# Ranking variants of a minibinder against a DUF3846 protein

The target is a DUF3846 domain-containing protein from Mammaliicoccus, possibly a single domain of it. Its binding site combines strands, neighbouring loops and helical segments.

Target sequence: MAYLFYDENTQDFKKIEREENESNLELFYKHLNSNTVQIVMFKDGITAWVDENSLLTGNYSHVHYITEDGYTSSVVGNIIFTGTKGEDTADLTNEQIEYIKNKLKIDTMSIEEYLDKNKSEYNDGI

Starting binder, 94 residues: GVEYKREDGKLEPIFEEFLFSYRKKGKLVRPAVVIFKLEDGTYEVQVVIMVFDKEKYRFRIEDEPIEYYKVKDLKEAQKLAFLLAIEYAKKLNQ

Predicted starting complex, target first:
């Protein structure tokens, strides 16, 4: 079983899998530090899962700009990528993993530093 | 595809910040902050309400923007979009 976890702090992908008797939702809540989730859909049956309420609660430290074919989607916090089989969540195929790593452009930046730069002039006063 | 267009057909957004989704009168609604690149090379940042269009299987902007701003620089436009997304996440969740 292979889902991909993108850690906002290390900015690295890690393969994750459910433990025995663990539901998908339990796995997602654990890794996203949330109790509710929402999805962002990409091509080839790839789904990204993120905390639905992050912008309200502040449960994030980084923003990600994910660009697919010239269109950018912005999400915050940790991300879980999964595949699709019919209408169900499925393991990622090797082709989907390659697509996520090579075709989705993920640009991650720290929100704390970005906000400080715009409130203070510690980066040369501009 | 998953692209969407303004009703006036002028421009496609180049950037979108998603807020949360909810249902209103049976429609799937997702507020967002989008950026359009204008013909003069500047940008327009819009706070919009999107509705899922089942026939075309994509979200589209329903009406005129709630707010909009013209910005010359893309990075400043993206910063503004993020700040607006935080503001409206709080406003619309109440």
């Amino acid at each position: 079983m292979a889902y991909l976890f993108y850690d906002e702090n290390t900015q690295d992908f890690k393969k994750i899998e459910r433990e025995e008797n663990e539901s998908n939702l339990e796995l997602f809540y654990k890794h996203l530090n949330s109790n509710t989730v929402q999805i962002v859909m990409f091509k080839d049956g790839i789904t990204a899962w993120v905390d639905e309420n992050s912008l309200l609660t502040g449960n994030y430290s980084h923003v990600h700009y994910i660009t697919e074919d010239g269109y950018t989607s912005s999400v915050v916090g940790n991300i879980i990528f999964t595949g699709t089989k019919g209408e169900d969540t499925a393991d990622l195929t090797n082709e989907q993993i390659e697509y996520i790593k090579n075709k989705l452009k993920i640009d991650t930046m720290s929100i704390e530093e970005y906000l400080d730069k715009n409130k203070s002039e510690y980066n040369d006063g501009i | 595809g998953v692209e969407y267009k303004r009703e006036d057909g002028k421009l496609e957004p180049i950037f979108e910040e998603f807020l949360f989704s909810y249902r209103k009168k049976g429609k799937l609604v997702r507020p967002a902050v989008v950026i359009f690149k204008l013909e003069d090379g500047t940008y327009e940042v819009q706070v919009v309400i999107m509705v899922f269009d089942k026939e075309k299987y994509r979200f589209r902007i329903e009406d005129e923007p709630i707010e909009y701003y013209k910005v010359k620089d893309l990075k400043e436009a993206q910063k503004l979009a993020f700040l607006l997304a935080i503001e409206y996440a709080k406003k619309l969740n109440q």

All structures and binding outcomes here come from computation, not measurement.

In the starting model, the binder's first strand pairs with the backbone of target T72 and S74, while its helix rests against target L55, L56, V63, Y65 and I111. Every mutation is in the binder, and each variant is compared with its parent, the best design so far.

## Trial 1

Problem: Is the predicted effect of R30→W on affinity positive, negative, or null?

Solution: Negative, so the parent stays. R30, on the binder's third strand, hydrogen-bonds to the backbone of target I39. Tryptophan lacks arginine's flexible reach and probably cannot replace that bond, though the variant has no reliable bound structure to confirm this.

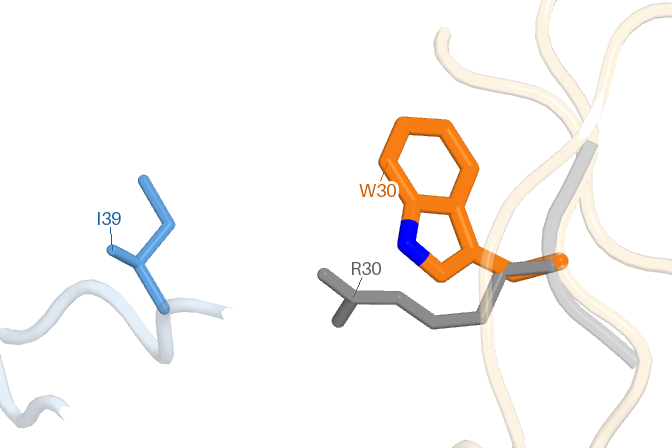
R30→W overlaid on the parent's pose near target I39, with the old side chain gray, the new one orange and target residues blue. These views use one predicted model apiece and draw its polar contacts as dashes; the description keeps to bonds found in a majority of the models.

## Trial 2

Problem: True or false: E16→K + E17→D + S21→L is expected to cost the binder some binding.

Solution: True, predicted binding is lost. In the parent's first strand, E16 hydrogen-bonds to target Y71 and E17 to target S74, while loop residue S21 grazes target Q38 and E52. Reversing one charge and shortening its neighbour might disturb the paired strand, but the variant's placement is uncertain and no mutation is isolated.

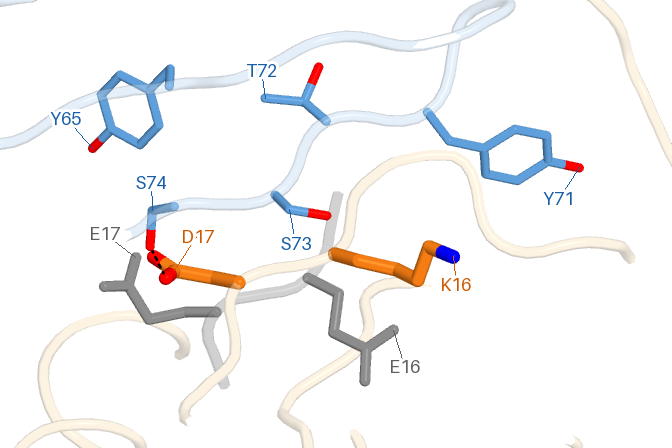
E16→K and E17→D beside target Y65, Y71, T72, S73 and S74.

## Trial 3

Problem: Does E16→P + R30→K + A85→G leave modelled binding better or worse than the parent's?

Solution: Worse. Binder E16 pairs with the backbone of target T72 and S74, and proline lacks the amide hydrogen such pairing uses. Lysine shortens the reach toward target I39, and glycine may loosen the binder's helix near target L55. Any of these could contribute, and the new contacts are unresolved.

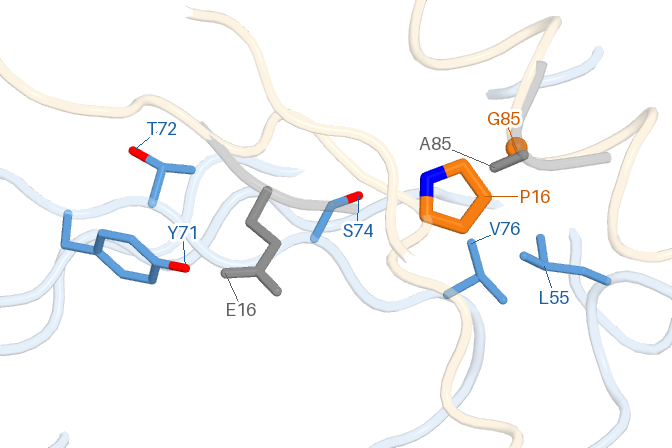
E16→P and A85→G overlaid on the parent's pose, with target L55, Y71, T72, S74 and V76.

## Trial 4

Problem: Hypothetically, would I86→F make this binder worse at binding or better?

Solution: Worse, by prediction. I86, on the binder's helix, only brushes target Y60. An aromatic ring might seem a way to extend that contact, but no dependable complex emerges, perhaps because the ring does not fit.

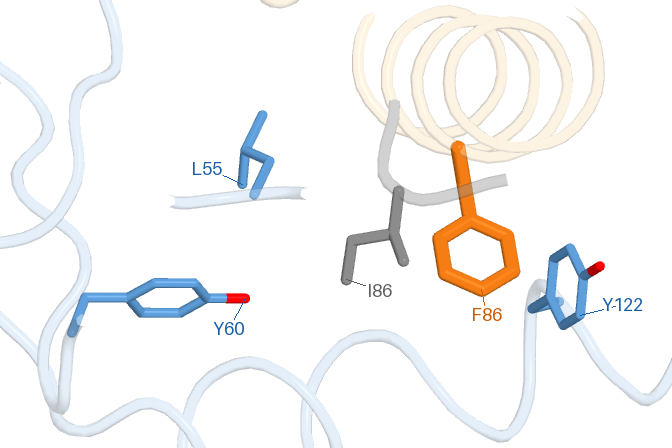
I86→F with target L55, Y60 and Y122.

## Trial 5

Problem: Is the computed effect of F15→H on affinity positive, negative, or null?

Solution: Null, or nearly so, and the parent keeps F15. Both residues pack from the binder's first strand against target Y65 and T72. A flat ring apparently serves here even when it is smaller and more polar.

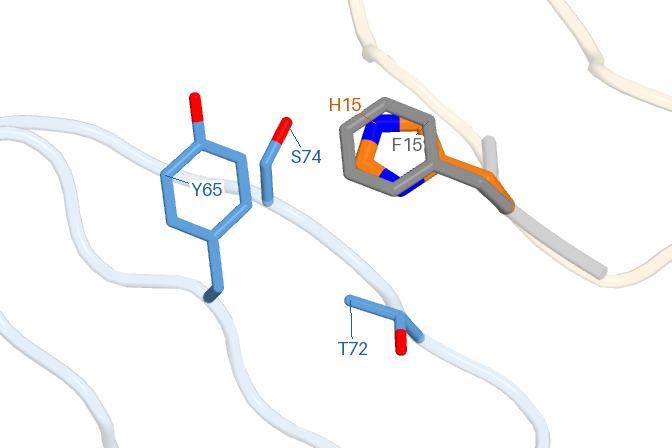
F15→H with target Y65, T72 and S74.

## Trial 6

Problem: True or false: A89→N would cost the binder some predicted affinity.

Solution: True. A89, on the binder's helix, lightly touches target L55 and L56. Asparagine would bring a larger, polar group up to two leucine side chains that offer it no hydrogen bonds. That mismatch is an inference, since the variant cannot be placed reliably.

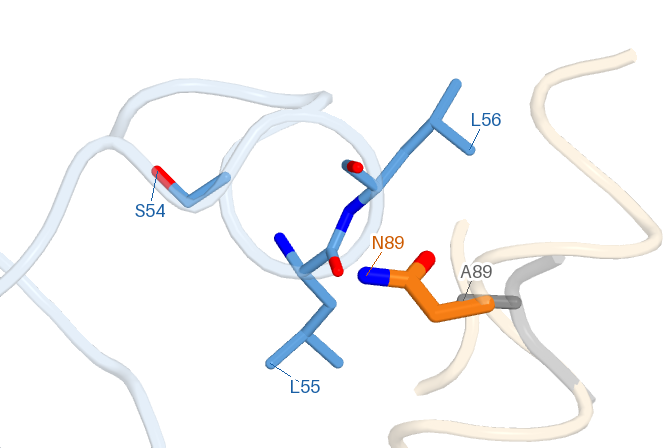
A89→N overlaid on the parent's pose, with target S54, L55 and L56.

## Trial 7

Problem: Say whether F15→D leaves predicted binding better or worse than the parent's.

Solution: Worse, with no trustworthy bound arrangement. Aspartate replaces the ring lying against target Y65 and T72 with a short, charged group that is costly to bury. Since histidine is tolerated, the position seems to accept some polarity provided a ring remains.

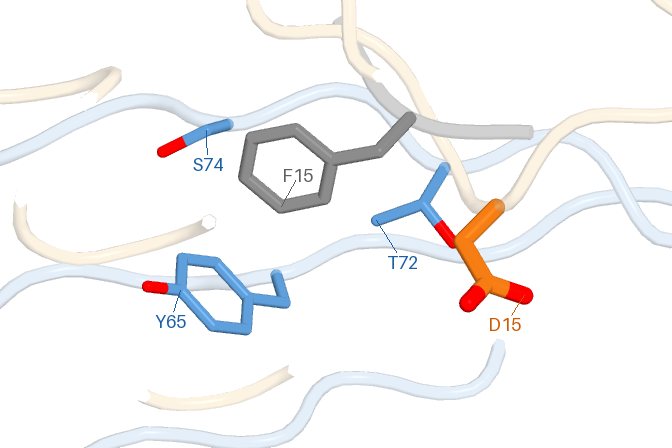
F15→D overlaid on the parent's pose, with target Y65, T72 and S74.

## Trial 8

Problem: Would R30→I be expected to make binding worse or better?

Solution: Worse in the prediction, which leaves the binding geometry unsettled. Isoleucine's side chain cannot hydrogen-bond to the backbone of target I39. Its loss alongside tryptophan's suggests that this position needs a long, polar donor.

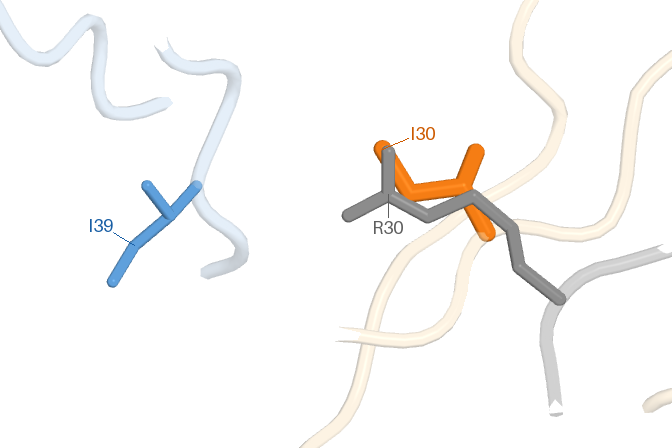
R30→I near target I39.

## Trial 9

Problem: Is the modelled effect of Q78→A on affinity positive, negative, or null?

Solution: Negative. Q78 reaches from the binder's helix to lie against target Y65. Alanine suits a helix but is probably too short to keep that contact, although the variant's own contacts cannot be read with confidence.

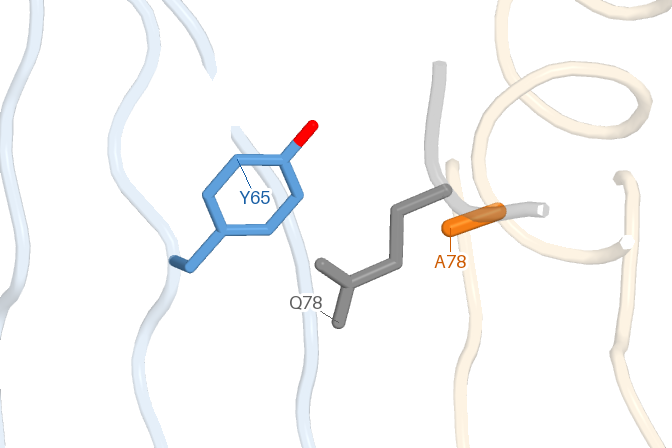
Q78→A near target Y65.

## Trial 10

Problem: True or false: I14→S + L19→H + Q78→V would cost some computed binding.

Solution: True, and no clear binding mode remains. In the parent, strand residue I14 skims target G70 and T72, loop residue L19 skims target Q38, and Q78 meets target Y65. Two hydrophobic side chains become polar and the helix receives a short, branched valine, but their effects cannot be separated.

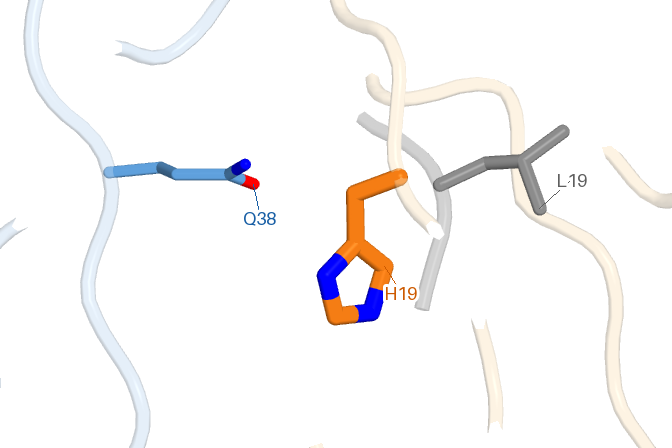
L19→H near target Q38.

## Trial 11

Problem: Does S21→E + Q78→F + K79→Y leave expected binding better or worse than the parent's?

Solution: Worse. Glutamate at binder position 21 might repel target E52, and phenylalanine might crowd target Y65. Tyrosine replaces a helix lysine that scarcely reaches target Y114 and N118. Without a credible complex, this trial alone cannot assign blame.

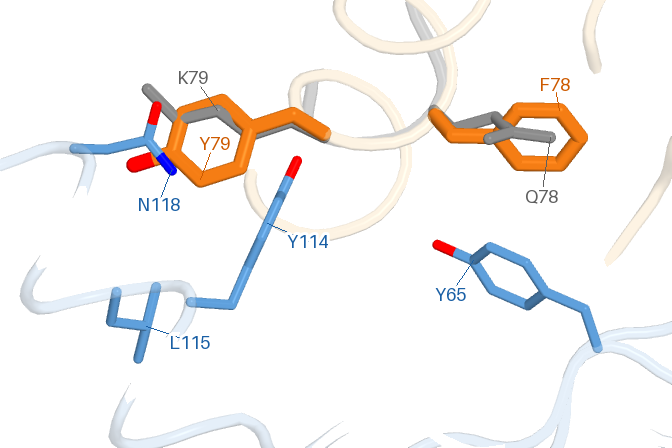
K79→Y and Q78→F overlaid on the parent's pose, with target Y65, Y114, L115 and N118.

## Trial 12

Problem: Hypothetically, would K79→H make the binder worse at binding or better?

Solution: Better, by prediction, and this variant becomes the parent. Histidine keeps lysine's light contact with target Y114 and N118 and also brushes target L115. Elsewhere, binder E16 gains packing against target S73. A compact ring may suit this target helix better than a flexible cation, though such faint contacts explain little.

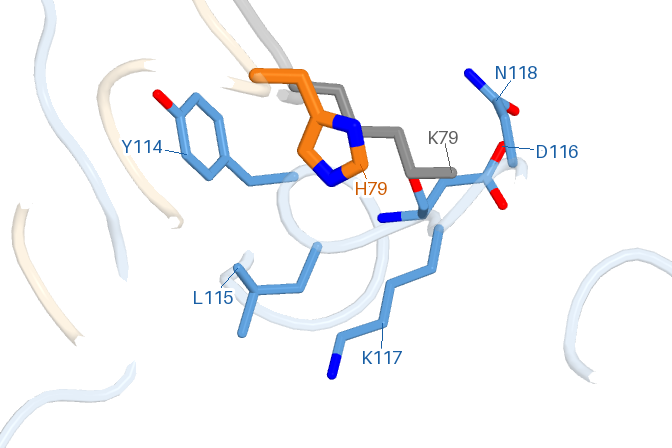
K79→H with target Y114, L115, D116, K117 and N118.

## Trial 13

Problem: Is the predicted effect of K75→E on affinity positive, negative, or null?

Solution: Negative, so K75 stays. This lysine on the binder's helix has no steady partner, whereas glutamate forms a salt bridge with target K117. Binder H79 also gains a hydrogen bond to target N118, and binder A89 packs against target L55. These apparently favorable contacts do not explain the loss.

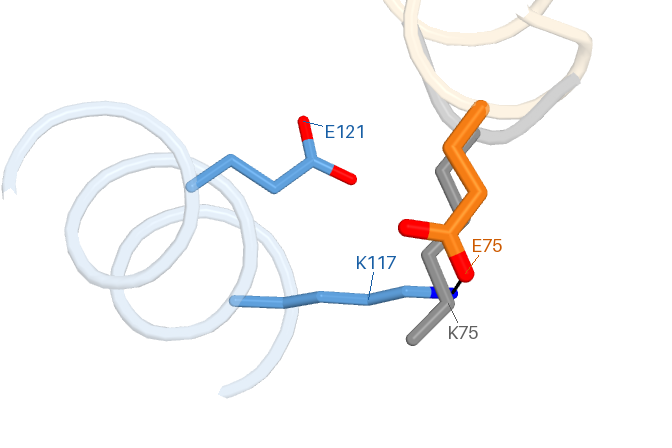
K75→E with target K117 and E121.

## Trial 14

Problem: True or false: E16→Y + Y57→N + A85→L would cost the binder some modelled binding.

Solution: True, and the predicted loss is large. The parent's E16 hydrogen-bonds to target Y71, its Y57 on the fifth strand covers target M41, and its A85 just reaches target L55. A disturbed strand, lost aromatic packing or a crowded helix could each contribute, but the variant yields no convincing structure to distinguish them.

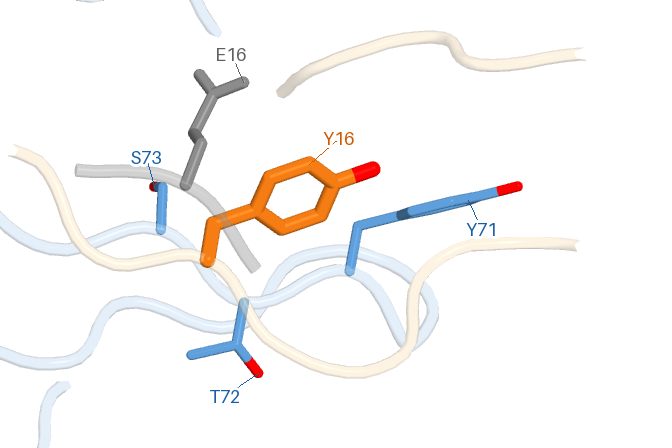
E16→Y with target Y71, T72 and S73.

## Trial 15

Problem: Say whether E17→I leaves computed binding better or worse than the parent's.

Solution: Far better, and I17 is carried forward. Isoleucine gives up glutamate's hydrogen bond to target S74 but still packs against it, and binder K90 gains contact with target L56. Beta-branched residues favor strands, so isoleucine may steady the pairing while sparing the cost of partly burying a charge.

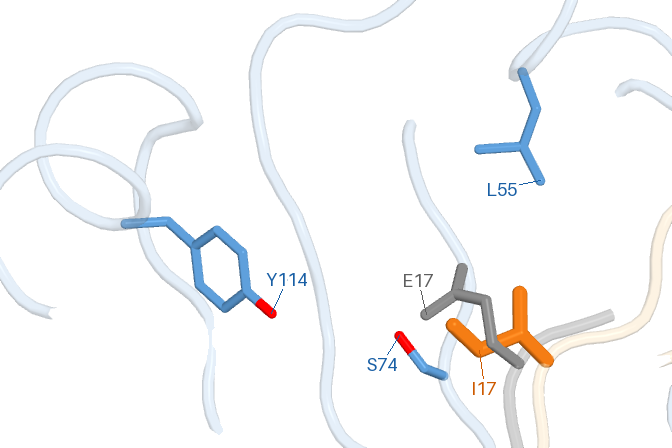
E17→I with target L55, S74 and Y114.

## Trial 16

Problem: Would H79→Y be expected to make binding worse or better?

Solution: Neither; predicted binding is about equal, and the parent stays. Its H79 now hydrogen-bonds to target N118. Tyrosine exchanges that bond for broader packing on target Y114, N118, K119 and Y122, and the two effects may cancel.

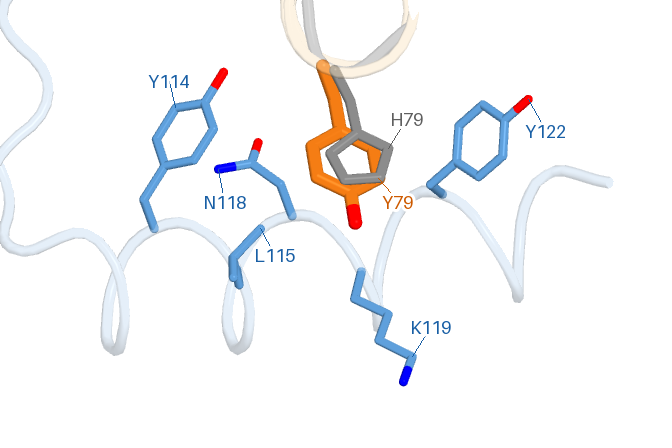
H79→Y with target Y114, L115, N118, K119 and Y122.

## Trial 17

Problem: Is the computed effect of F20→R on affinity positive, negative, or null?

Solution: Strongly negative. Both residues lie against target E52 from a binder loop, and arginine shows no salt bridge despite its charge. Binder P13 and E16 lose their contacts with target Y71, including a hydrogen bond. Those losses may outweigh new packing of binder F82 on target V76 and binder A89 on target L56.

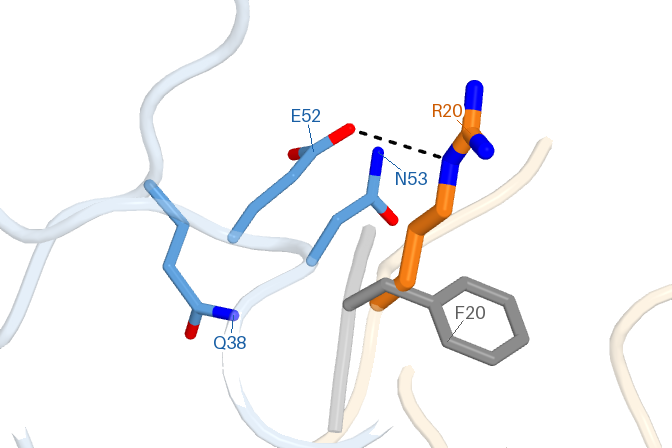
F20→R with target Q38, E52 and N53.

## Trial 18

Problem: True or false: Q78→F alone would cost the binder some predicted binding.

Solution: True, by a wide margin, and the bound geometry becomes uncertain. Phenylalanine might be expected to stack on target Y65, yet every variant replacing this glutamine ranks lower. Its particular length, flexibility and polarity probably suit the space.

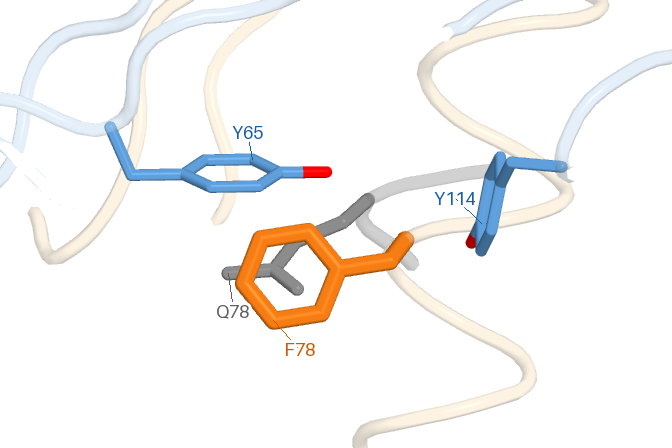
Q78→F with target Y65 and Y114.

## Trial 19

Problem: Does F18→V + F20→R + H79→Y leave modelled binding better or worse than the parent's?

Solution: Better, and all three are kept. Strand residue V18 only grazes target Q38 and V40, where F18 packs on V40. R20 stays against target E52, and Y79 spreads over target Y114, L115, N118, K119 and Y122. Binder L19 gains a backbone hydrogen bond to target Q38, while binder S21 loses one to target E52 and binder F82 leaves target Y60.

Alone, F20→R ranks far worse and H79→Y about equal, so context matters. The smaller valine may let the loop settle differently around arginine, but F18→V is never tested alone.

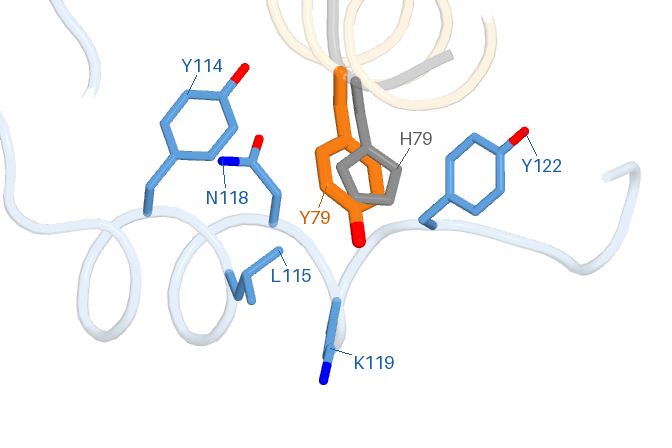
H79→Y beside target Y114, L115, N118, K119 and Y122.

## What this target wants from a binder

The best design is that of trial 19. It carries E17→I + F18→V + F20→R + K79→Y relative to the start and is predicted to bind far better.

Final sequence: GVEYKREDGKLEPIFEIVLRSYRKKGKLVRPAVVIFKLEDGTYEVQVVIMVFDKEKYRFRIEDEPIEYYKVKDLKEAQYLAFLLAIEYAKKLNQ

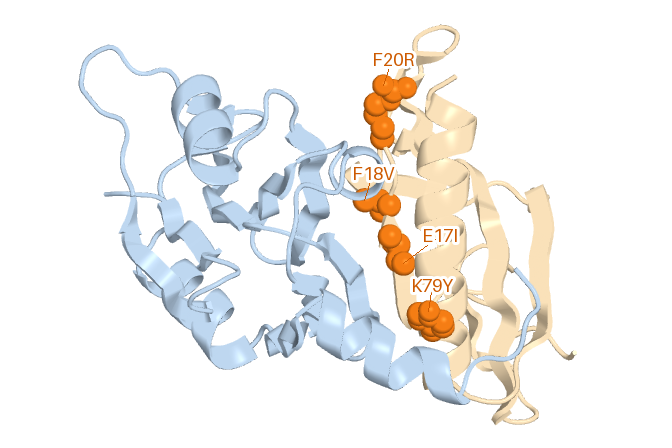
The final complex, with the target pale blue, the binder pale orange and side chains that differ from the start as orange spheres.

The predictions favor a binder strand paired with target T72 and S74. It carries a ring at position 15 against target Y65, glutamate at 16 bonding to target Y71, and isoleucine at 17. On the third strand, they favor arginine at 30 reaching the backbone of target I39.

Along the binder's helix, they favor glutamine at 78, histidine or tyrosine at 79 facing target N118, and alanine at 89 beside target L55 and L56. Binder F82 supplies hydrophobic packing on target V63 and I111, though it is never varied.

The predictions argue against aspartate at binder position 15, hydrophobic replacements at 30, alanine at 78, phenylalanine at 78 or 86, and asparagine at 89. Opposite charges alone are a poor guide: glutamate at 75 ranks lower despite its salt bridge, and arginine at 20 is favored only in the company of V18 and Y79.